User: The target is a NirD/YgiW/YdeI family stress tolerance protein from a Myxococcales bacterium: MLKITGTVRKTDLEGGSYTFVTDQGVTYQLDGGGSDLLKDGVRAEIAGAIAEGKMGIAMMGDIFEVKSYKII
The starting antibody Fv is: VH: QVQLLQSGAELVRPGASVTLSCKASGYYFTVYPVHWVKQTPVRGLDWIGAFKPSRDESASNQKVKGRAILTADKSSSTAYMELRSLTSEDSAVYYCTRLHFHLILNVWGTGTTVTVSS VL: DVLMTQTPLSLPVSLGGQASISCRSSQSLLHDNGKTYLEWYLQKPGQSPKLLIYKVSNRFSGVPDRFSGSGSGTDFTLKISRVETEDLGVYYCFQALELPFTFGGGTKLEIK

Folding the sequences together gives this model.
């Protein structure tokens, strides 16, 4: 269970695509999270796992699977 | 709107190289990998490879045996695929696409026809 | 490589009828995260492929509910109820679990 802190960013003009930019500058695509998390500019601590294992998932992007979160 | 605009048709000779381009607009180019897919009437759709701008990394299908060089220019939001040592088996339509993974937009380019003839 | 086998290769159907397309993978498409990375695409004549179904059974935005996906492990099915002329084209299954990503050989849906 990995915990990271950062800011949610909306990444497209037409869709509901959101990323999480960590305080260290690493960007993940978010898989999961509620509507209170998935808003541009939200700061949060998110807990979960980086989507790893078979290499195919990594070639879809850098993805964080959200299990829980706390808005700060 | 999200678009992938592909370069025009190519007519090339066996043994030559070709570079296909795919210009993205309407989304953050560096967050999402660009994938390349080949289509022929006989084989249908074949995944060729992808370039991941966030890591400057690529992966390609072994069936292209290192002949495909996948790159991007982040400043112009353009992905490139160079195919070297062309044979008639490389005659195909080549698509670039941002493949869907999580409820994110799925978008495909209109395709570039490559014809390899002697 | 994960082999994706589609049947039938050609599927004639009456307007308003039902179509069923099978896809079998040479290994399980279930990831350790509990999700199954199986997709369905439709390529209409003269167009680029378009996503219909992701993760086995989820319809992509704008896809009518007469399209339904099912299956698990290595066996998957796309069903189309009340087939319309706009449904004509070639259907492909696709696995996005492991490199190289692979498509099935395609199923051409035709009107009788």
């Amino acid at each position: 269970m990995l915990k990271i802190t950062g800011t949610v960013r909306k990444t497209d003009l037409e869709g509901g695509s959101y990323t999480f930019v960590t305080d260290q500058g690493v960007t993940y695509q978010l898989d999961g999270g509620g509507s209170d998390l998935l808003k541009d500019g939200v700061r949060a601590e998110i807990a979960g796992a980086i989507a790893e294992g078979k290499m195919g998932i990594a070639m879809m992007g850098d993805i964080f699977e959200v299990k829980s979160y706390k808005i700060i | 709107q999200v678009q992938l605009l592909q370069s025009g048709a190519e007519l090339v000779r066996p043994g030559a190289s070709v570079t296909l381009s795919c210009k993205a607009s309407g989304y953050y180019f560096t967050v999402y990998p660009v994938h390349w897919v080949k289509q022929t009437p006989v084989r249908g759709l074949d995944w060729i490879g992808a370039f991941k701008p966030s890591r400057d990394e690529s992966a390609s299908n072994q069936k292209v045996k290192g002949r495909a060089i996948l790159t991007a220019d982040k400043s112009s939001s353009t992905a490139y695929m160079e195919l070297r040592s062309l044979t008639s088996e490389d005659s195909a339509v080549y698509y670039c696409t941002r493949l869907h993974f999580h409820l994110i937009l799925n978008v495909w380019g209109t395709g570039t026809t490559v014809t390899v003839s002697s | 490589d994960v082999l994706m086998t589609q049947t039938p290769l050609s599927l004639p159907v009456s307007l308003g009828g039902q179509a069923s397309i099978s896809c079998r993978s040479s290994q399980s498409l279930l990831h350790d995260n509990g999700k199954t990375y199986l997709e369905w695409y439709l390529q209409k004549p003269g167009q680029s492929p378009k996503l219909l179904i992701y993760k086995v059974s989820n319809r992509f935005s704008g896809v009518p509910d007469r399209f339904s996906g099912s299956g698990s492990g290595t066996d998957f099915t796309l069903k189309i109820s009340r087939v319309e002329t706009e449904d004509l084209g070639v259907y492909y299954c696709f696995q996005a679990l492991e490199l190289p990503f692979t498509f099935g050989g395609g199923t051409k849906l035709e009107i009788k």
How does it sit?

Model: Every complex here is modeled, so structures and outcomes are predictions rather than measurements. Numbering runs sequentially along each chain.

Heavy-chain CDR-H1 lies along the target's Thr11 to Leu13 and reaches Gln29. Loops from both chains surround the target's helix at Met55 to Met60, packing on Ile57, Met59 and Met60. Nearby, heavy-chain Lys52 and Arg55 form salt bridges with target Asp62.

User: What happens with heavy-chain Val31 to Ser and Phe101 to Trp?

Model: The variant is a poorer predicted binder. Val31 packs on target Thr19, and Phe101 on target Ile57, Met60 and Ile63. Serine offers less nonpolar surface and tryptophan needs more room, but the new pose is too uncertain to confirm either explanation.

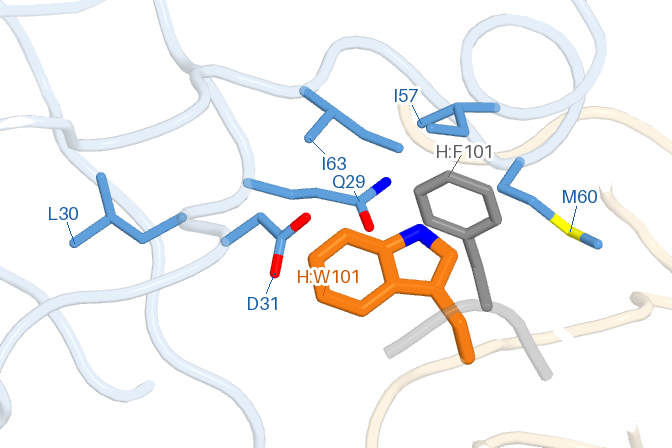
Heavy-chain Phe101 to Trp near target Ile57, Met60 and Ile63, with the old side chain gray, the new orange and target residues blue. In every panel, a dashed line is a polar contact in that particular model; only those that persist from model to model count as bonds in the text.

User: And light-chain Lys55 to Ser with Leu99 to Met?

Model: Predicted binding is about the same. Lys55 only grazes target Asp31, so serine gives up little. Met99 keeps leucine's contact with target Met55 and trades Gly56 for Met59, preserving nonpolar packing on the helix.

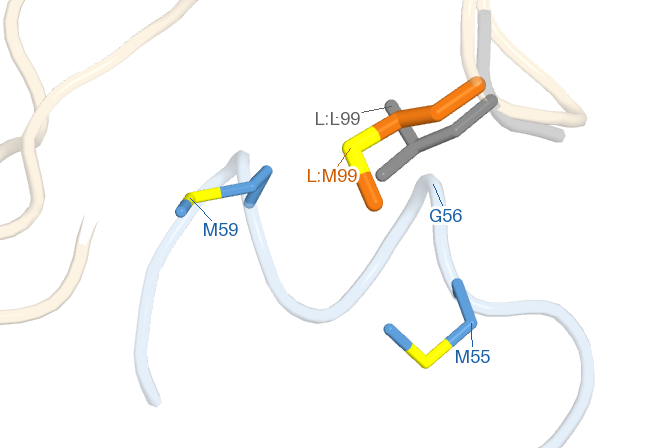
Light-chain Leu99 to Met beside target Met55, Gly56 and Met59.

User: How about heavy-chain Tyr27 to His and Val31 to Pro, plus light-chain Phe101 to Leu?

Model: This is expected to be a weaker binder, with no reliable pose. The original residues pack, respectively, on target Asp12, on Thr19, and on Gly56 and Met60. Proline might also distort the backbone that hydrogen-bonds to target Gln29.

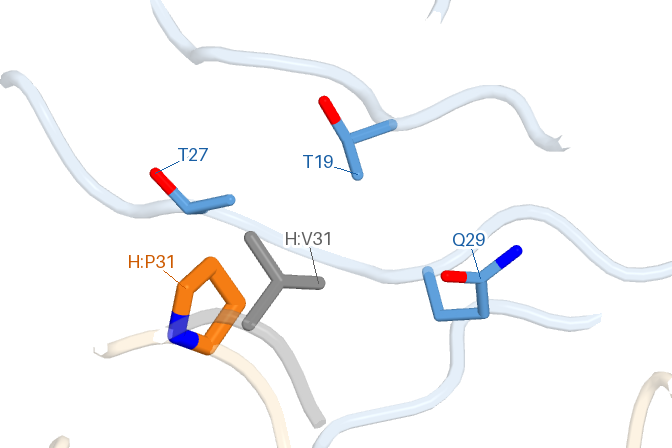
Heavy-chain Val31 to Pro near target Thr19, Thr27 and Gln29.

User: What about heavy-chain Tyr28 to Gln and Lys52 to Arg?

Model: The prediction hardly moves. Gln28 still packs on target Thr11 but loses the backbone hydrogen bond. Arg52, positive like lysine, keeps the salt bridge to target Asp62 and the bond to Ala58's backbone, adding packing on Ala58 and Met59.

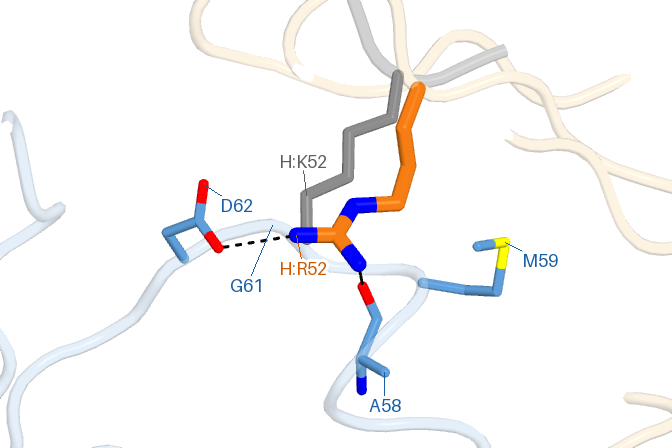
Heavy-chain Lys52 to Arg among target Ala58, Met59, Gly61 and Asp62.

User: Suppose heavy-chain Pro33 goes to Asp and His102 to Arg, with light-chain Leu99 to Ala?

Model: That gives a poorer predicted binder, whose placement is unclear. Pro33 rests on target Met59 to Gly61, a nonpolar surface that probably suits aspartate badly. His102's hydrogen bond to target Asp31 and Leu99's packing on target Met55 are also at stake.

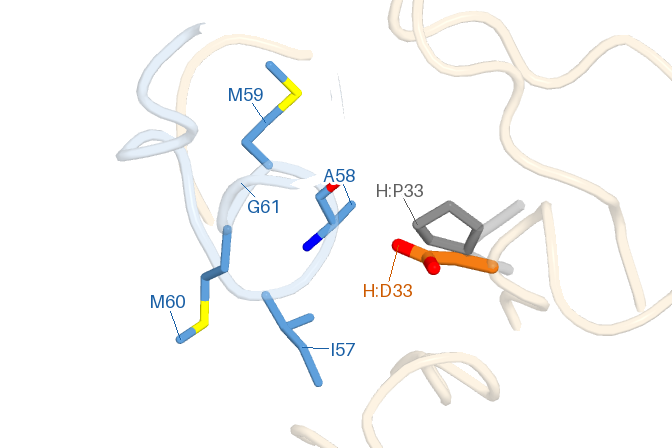
Heavy-chain Pro33 to Asp beside target Met59, Met60 and Gly61.

User: What do heavy-chain Phe101 to Ile and light-chain Lys55 to Phe do?

Model: They leave predicted binding roughly level. Ile101 loses target Ile57 but holds Met60 and Ile63, suggesting that an aromatic ring is optional here. Phe55 makes no lasting contact, and light-chain Leu97 slips off target Lys54.

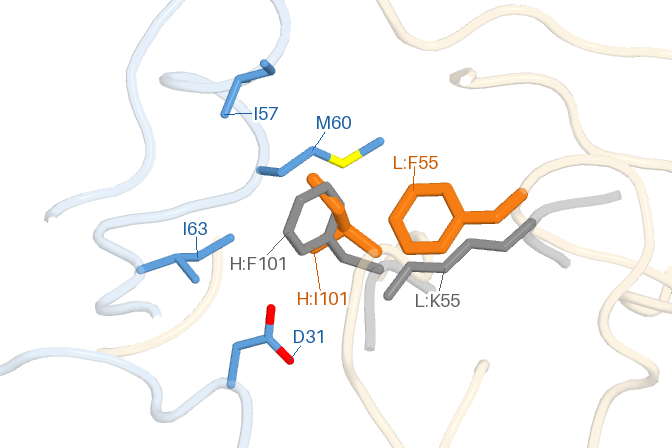
Heavy-chain Phe101 to Ile and light-chain Lys55 to Phe, with target Asp31, Ile57, Met60 and Ile63.

User: And heavy-chain Ala50 to Asp and Arg98 to Lys, with light-chain Tyr37 to Leu?

Model: A much weaker binder is expected, and no clear pose emerges. Ala50 packs on target Met59, where burying a charge could be costly. The round also alters Tyr37, which rests on target Ile57, and Arg98, which brushes target Asp12 and Ser17.

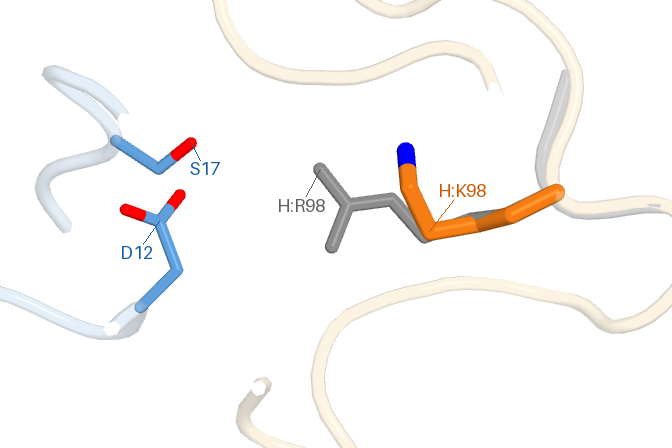
Heavy-chain Arg98 to Lys, overlaid on the earlier design's pose near target Asp12 and Ser17.

User: How do heavy-chain Phe101 to Tyr and light-chain Ala96 to Leu fare?

Model: They make a better predicted binder, which becomes the parent sequence. Leu96 packs on target Met60, which alanine scarcely reaches, while Tyr101 keeps target Met60 and Ile63 but loses Ile57. Fuller enclosure of Met60 may help, though neither mutation is tested alone.

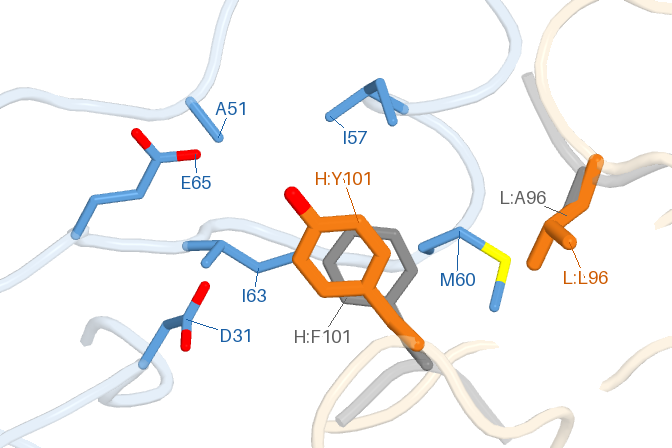
Heavy-chain Phe101 to Tyr and light-chain Ala96 to Leu around target Ile57, Met60, Ile63 and Glu65.

User: What about heavy-chain Tyr28 to Thr and Leu103 to Gly?

Model: This is neither a better nor a poorer predicted binder, so the parent sequence stays. Thr28 preserves both the packing and the backbone hydrogen bond with target Thr11. Gly103 gives up only glancing contacts with target Ser17, Gln29 and Leu30.

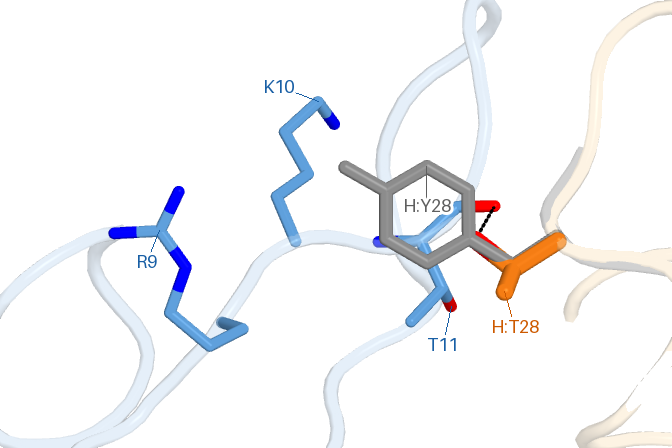
Heavy-chain Tyr28 to Thr beside target Arg9, Lys10 and Thr11.

User: And heavy-chain His100 to Phe, Leu103 to Gly and Ile104 to Lys?

Model: This is expected to be a stronger binder, and all three enter the parent sequence. The contacts explain little: Phe100 still skims target Met60, Lys104 still packs on target Gly16, and Gly103 only brushes Gly16. Elsewhere, heavy-chain Val2 gains packing on target Glu14, while heavy-chain Arg98 loses a salt bridge to target Asp12.

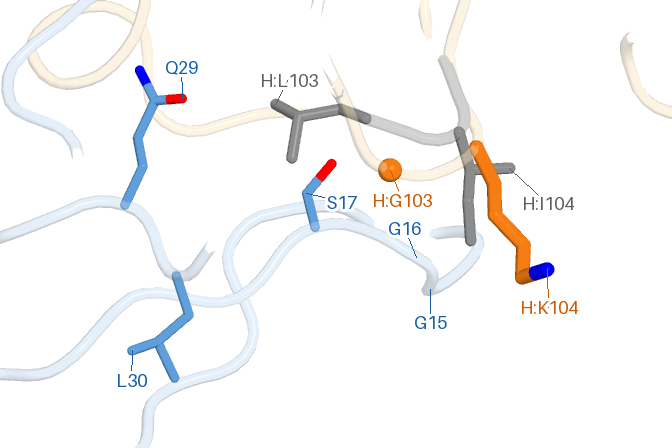
Heavy-chain Ile104 to Lys and Leu103 to Gly near target Gly16, Ser17 and Gln29.

User: What comes of heavy-chain Tyr28 to Thr with light-chain His31 to Asp?

Model: The result is a better predicted binder and the new parent sequence. Thr28 keeps its contacts with target Thr11 and adds a hydrogen bond to that residue's backbone, while light-chain Asp31 gives up histidine's packing on target Ile57. The added bond may help, but threonine's earlier pairing brings no gain, so the credit is uncertain.

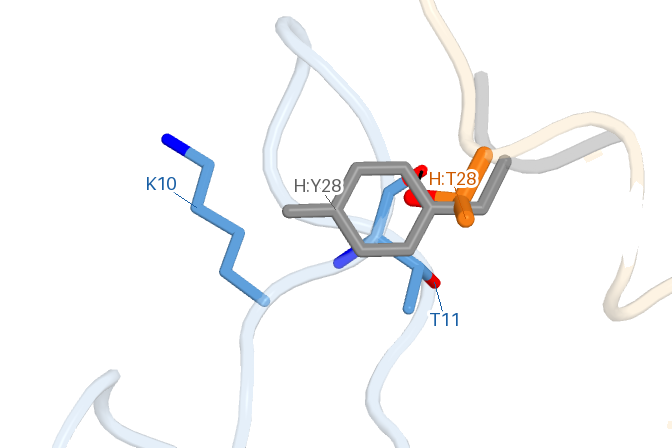
Heavy-chain Tyr28 to Thr beside target Lys10 and Thr11.

User: How about heavy-chain Tyr27 to Phe and Pro33 to Val?

Model: It is a far poorer predicted binder. Phe27 largely loses tyrosine's packing on target Asp12, and Val33 keeps target Met59 and Met60 but loses Gly61. Light-chain Leu97 also drops its backbone bond to target Gly56. Even modest mutations seem able to unsettle this fit.

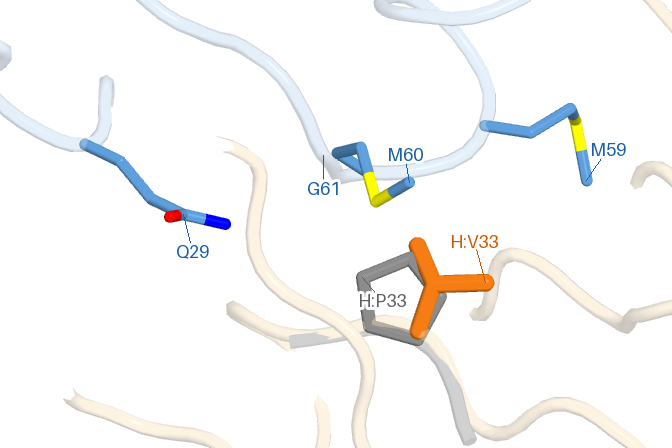
Heavy-chain Pro33 to Val against target Met59, Met60 and Gly61.

User: And heavy-chain Ala50 to Glu with Phe100 to Tyr?

Model: Expect a much weaker binder, with no trustworthy pose. Phe100 only skims target Met60, whereas Ala50 packs directly on target Met59. As with aspartate, a larger, charged side chain probably fits badly there, though both come with other mutations.

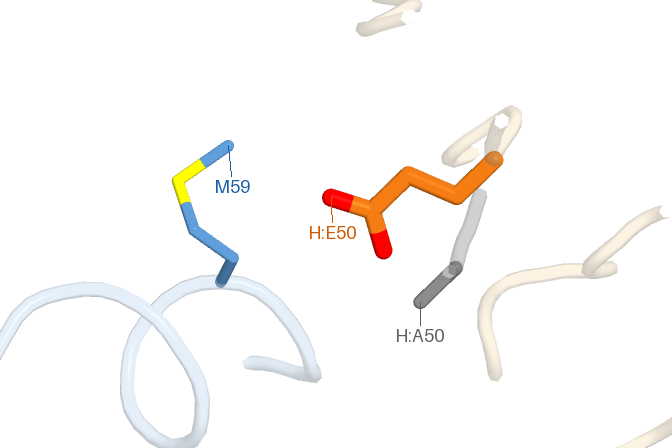
Heavy-chain Ala50 to Glu next to target Met59.

User: What about heavy-chain Val31 to Ile and Gly103 to Tyr?

Model: The pair makes a much poorer predicted binder. Ile31 keeps valine's contacts and adds target Thr27, and Tyr103 now packs on target Gln29, but heavy-chain His35 loses its packing on target Met59. The extra bulk may shift the antibody off its seat on the helix.

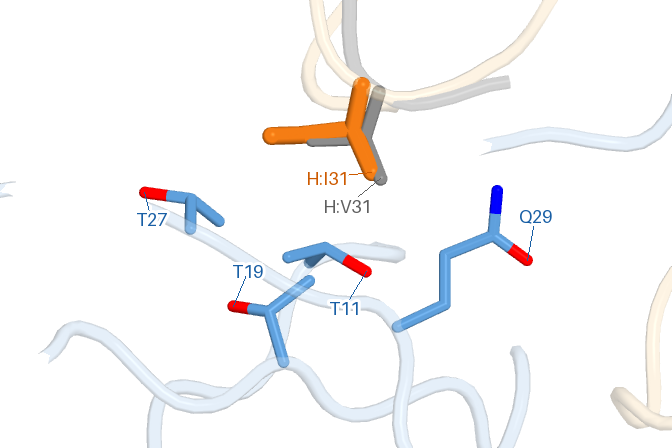
Heavy-chain Val31 to Ile near target Thr19, Thr27 and Gln29.

User: Suppose heavy-chain His35 goes to Arg, Arg55 to Leu and Ser58 to Trp?

Model: This is expected to be a far weaker binder, and its pose is unresolved. His35 packs on target Met59 and hydrogen-bonds to its backbone, and Ser58 grazes it, so larger residues may crowd that spot. Leucine also cannot replace Arg55's salt bridge to target Asp62.

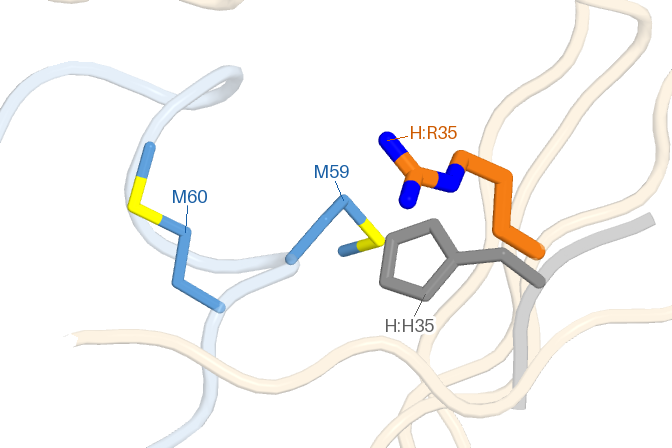
Heavy-chain His35 to Arg beside target Met59 and Met60.

User: And heavy-chain Gly26 to Glu with Tyr32 to Asp?

Model: A far poorer predicted binder results, without a dependable pose. Gly26 makes a backbone hydrogen bond with target Leu13, while Tyr32 hydrogen-bonds to target Thr11 and packs on Thr11 and Gln29. Aspartate lacks tyrosine's reach, and both new acids may be repelled by target Asp12 and Glu14.

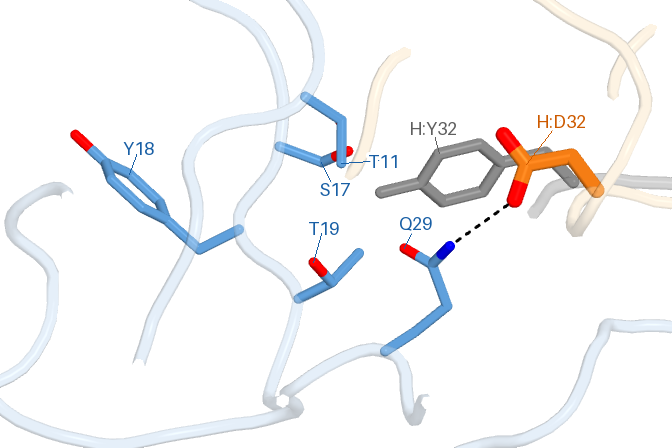
Heavy-chain Tyr32 to Asp near target Thr11, Thr19 and Gln29.

User: How do heavy-chain His102 to Leu and Gly103 to Val fare?

Model: They are expected to give a much weaker binder. Leu102 still packs on target Asp31 and Ile63 but cannot make histidine's hydrogen bonds to Gln29 and the Leu30 backbone, a plausible cause. Val103 finds no stable contact, and a new salt bridge from light-chain Lys35 to target Asp31 does not compensate.

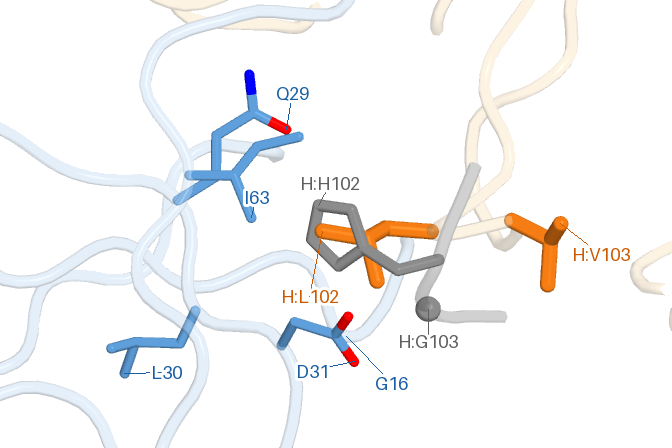
Heavy-chain His102 to Leu and Gly103 to Val near target Gln29, Leu30, Asp31 and Ile63.

User: What about heavy-chain Lys52 to Tyr and light-chain Lys35 to Thr?

Model: That is a poorer predicted binder. Tyr52 hydrogen-bonds to target Asp62 but forfeits the salt bridge and the bond to Ala58's backbone. Thr35 loses the salt bridge to target Glu65. These acidic residues seem to prefer positive partners.

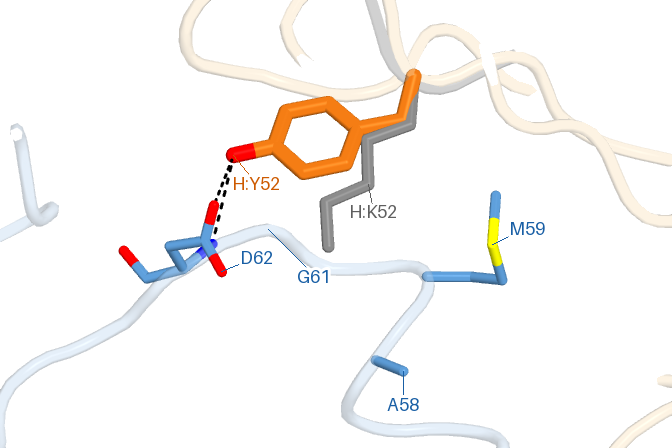
Heavy-chain Lys52 to Tyr among target Ala58, Met59, Gly61 and Asp62.

User: Which design is best overall?

Model: The parent sequence carrying heavy-chain Thr28, Phe100, Tyr101, Gly103 and Lys104 with light-chain Asp31 and Leu96: VH: QVQLLQSGAELVRPGASVTLSCKASGYTFTVYPVHWVKQTPVRGLDWIGAFKPSRDESASNQKVKGRAILTADKSSSTAYMELRSLTSEDSAVYYCTRLFYHGKLNVWGTGTTVTVSS VL: DVLMTQTPLSLPVSLGGQASISCRSSQSLLDDNGKTYLEWYLQKPGQSPKLLIYKVSNRFSGVPDRFSGSGSGTDFTLKISRVETEDLGVYYCFQLLELPFTFGGGTKLEIK

It is a far better predicted binder than the start, though its modeled interface is only moderately certain. In this complex, heavy-chain Tyr101 also packs on target Ile57 and hydrogen-bonds to Glu65.

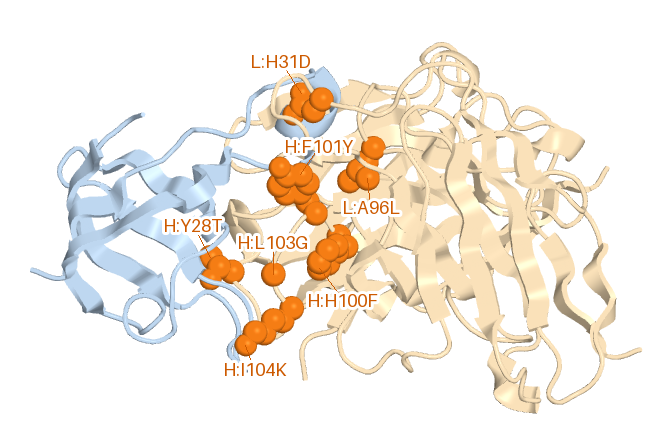
The whole final complex, with the target pale blue, the binder pale orange and side chains that differ from the start as orange spheres.

User: So what does this target want from a binder?

Model: The predictions favor a snug, mostly nonpolar cradle for the target's helix, though paired mutations make each position's role an inference. Target Met59 suits compact heavy-chain Pro33 and Ala50, with His35 bonding to its backbone. Target Met60 suits hydrophobic side chains at heavy-chain 99 and 101 and light-chain 96 and 101.

Around that core, they favor positive residues at heavy-chain 52 and 55 for target Asp62 and at light-chain 35 for Glu65. Hydrogen-bonding side chains suit heavy-chain Thr28 and Tyr32, facing target Thr11, and His102, facing Gln29 and Leu30. Heavy-chain Gly26, Tyr27 and Val31 are best kept, while light-chain 55 tolerates variety.

They disfavor charge or bulk against target Met59, acids at heavy-chain 26 and 32, enlarging heavy-chain 31 and 103 together, and swapping the hydrogen bonds of heavy-chain His102 for packing alone.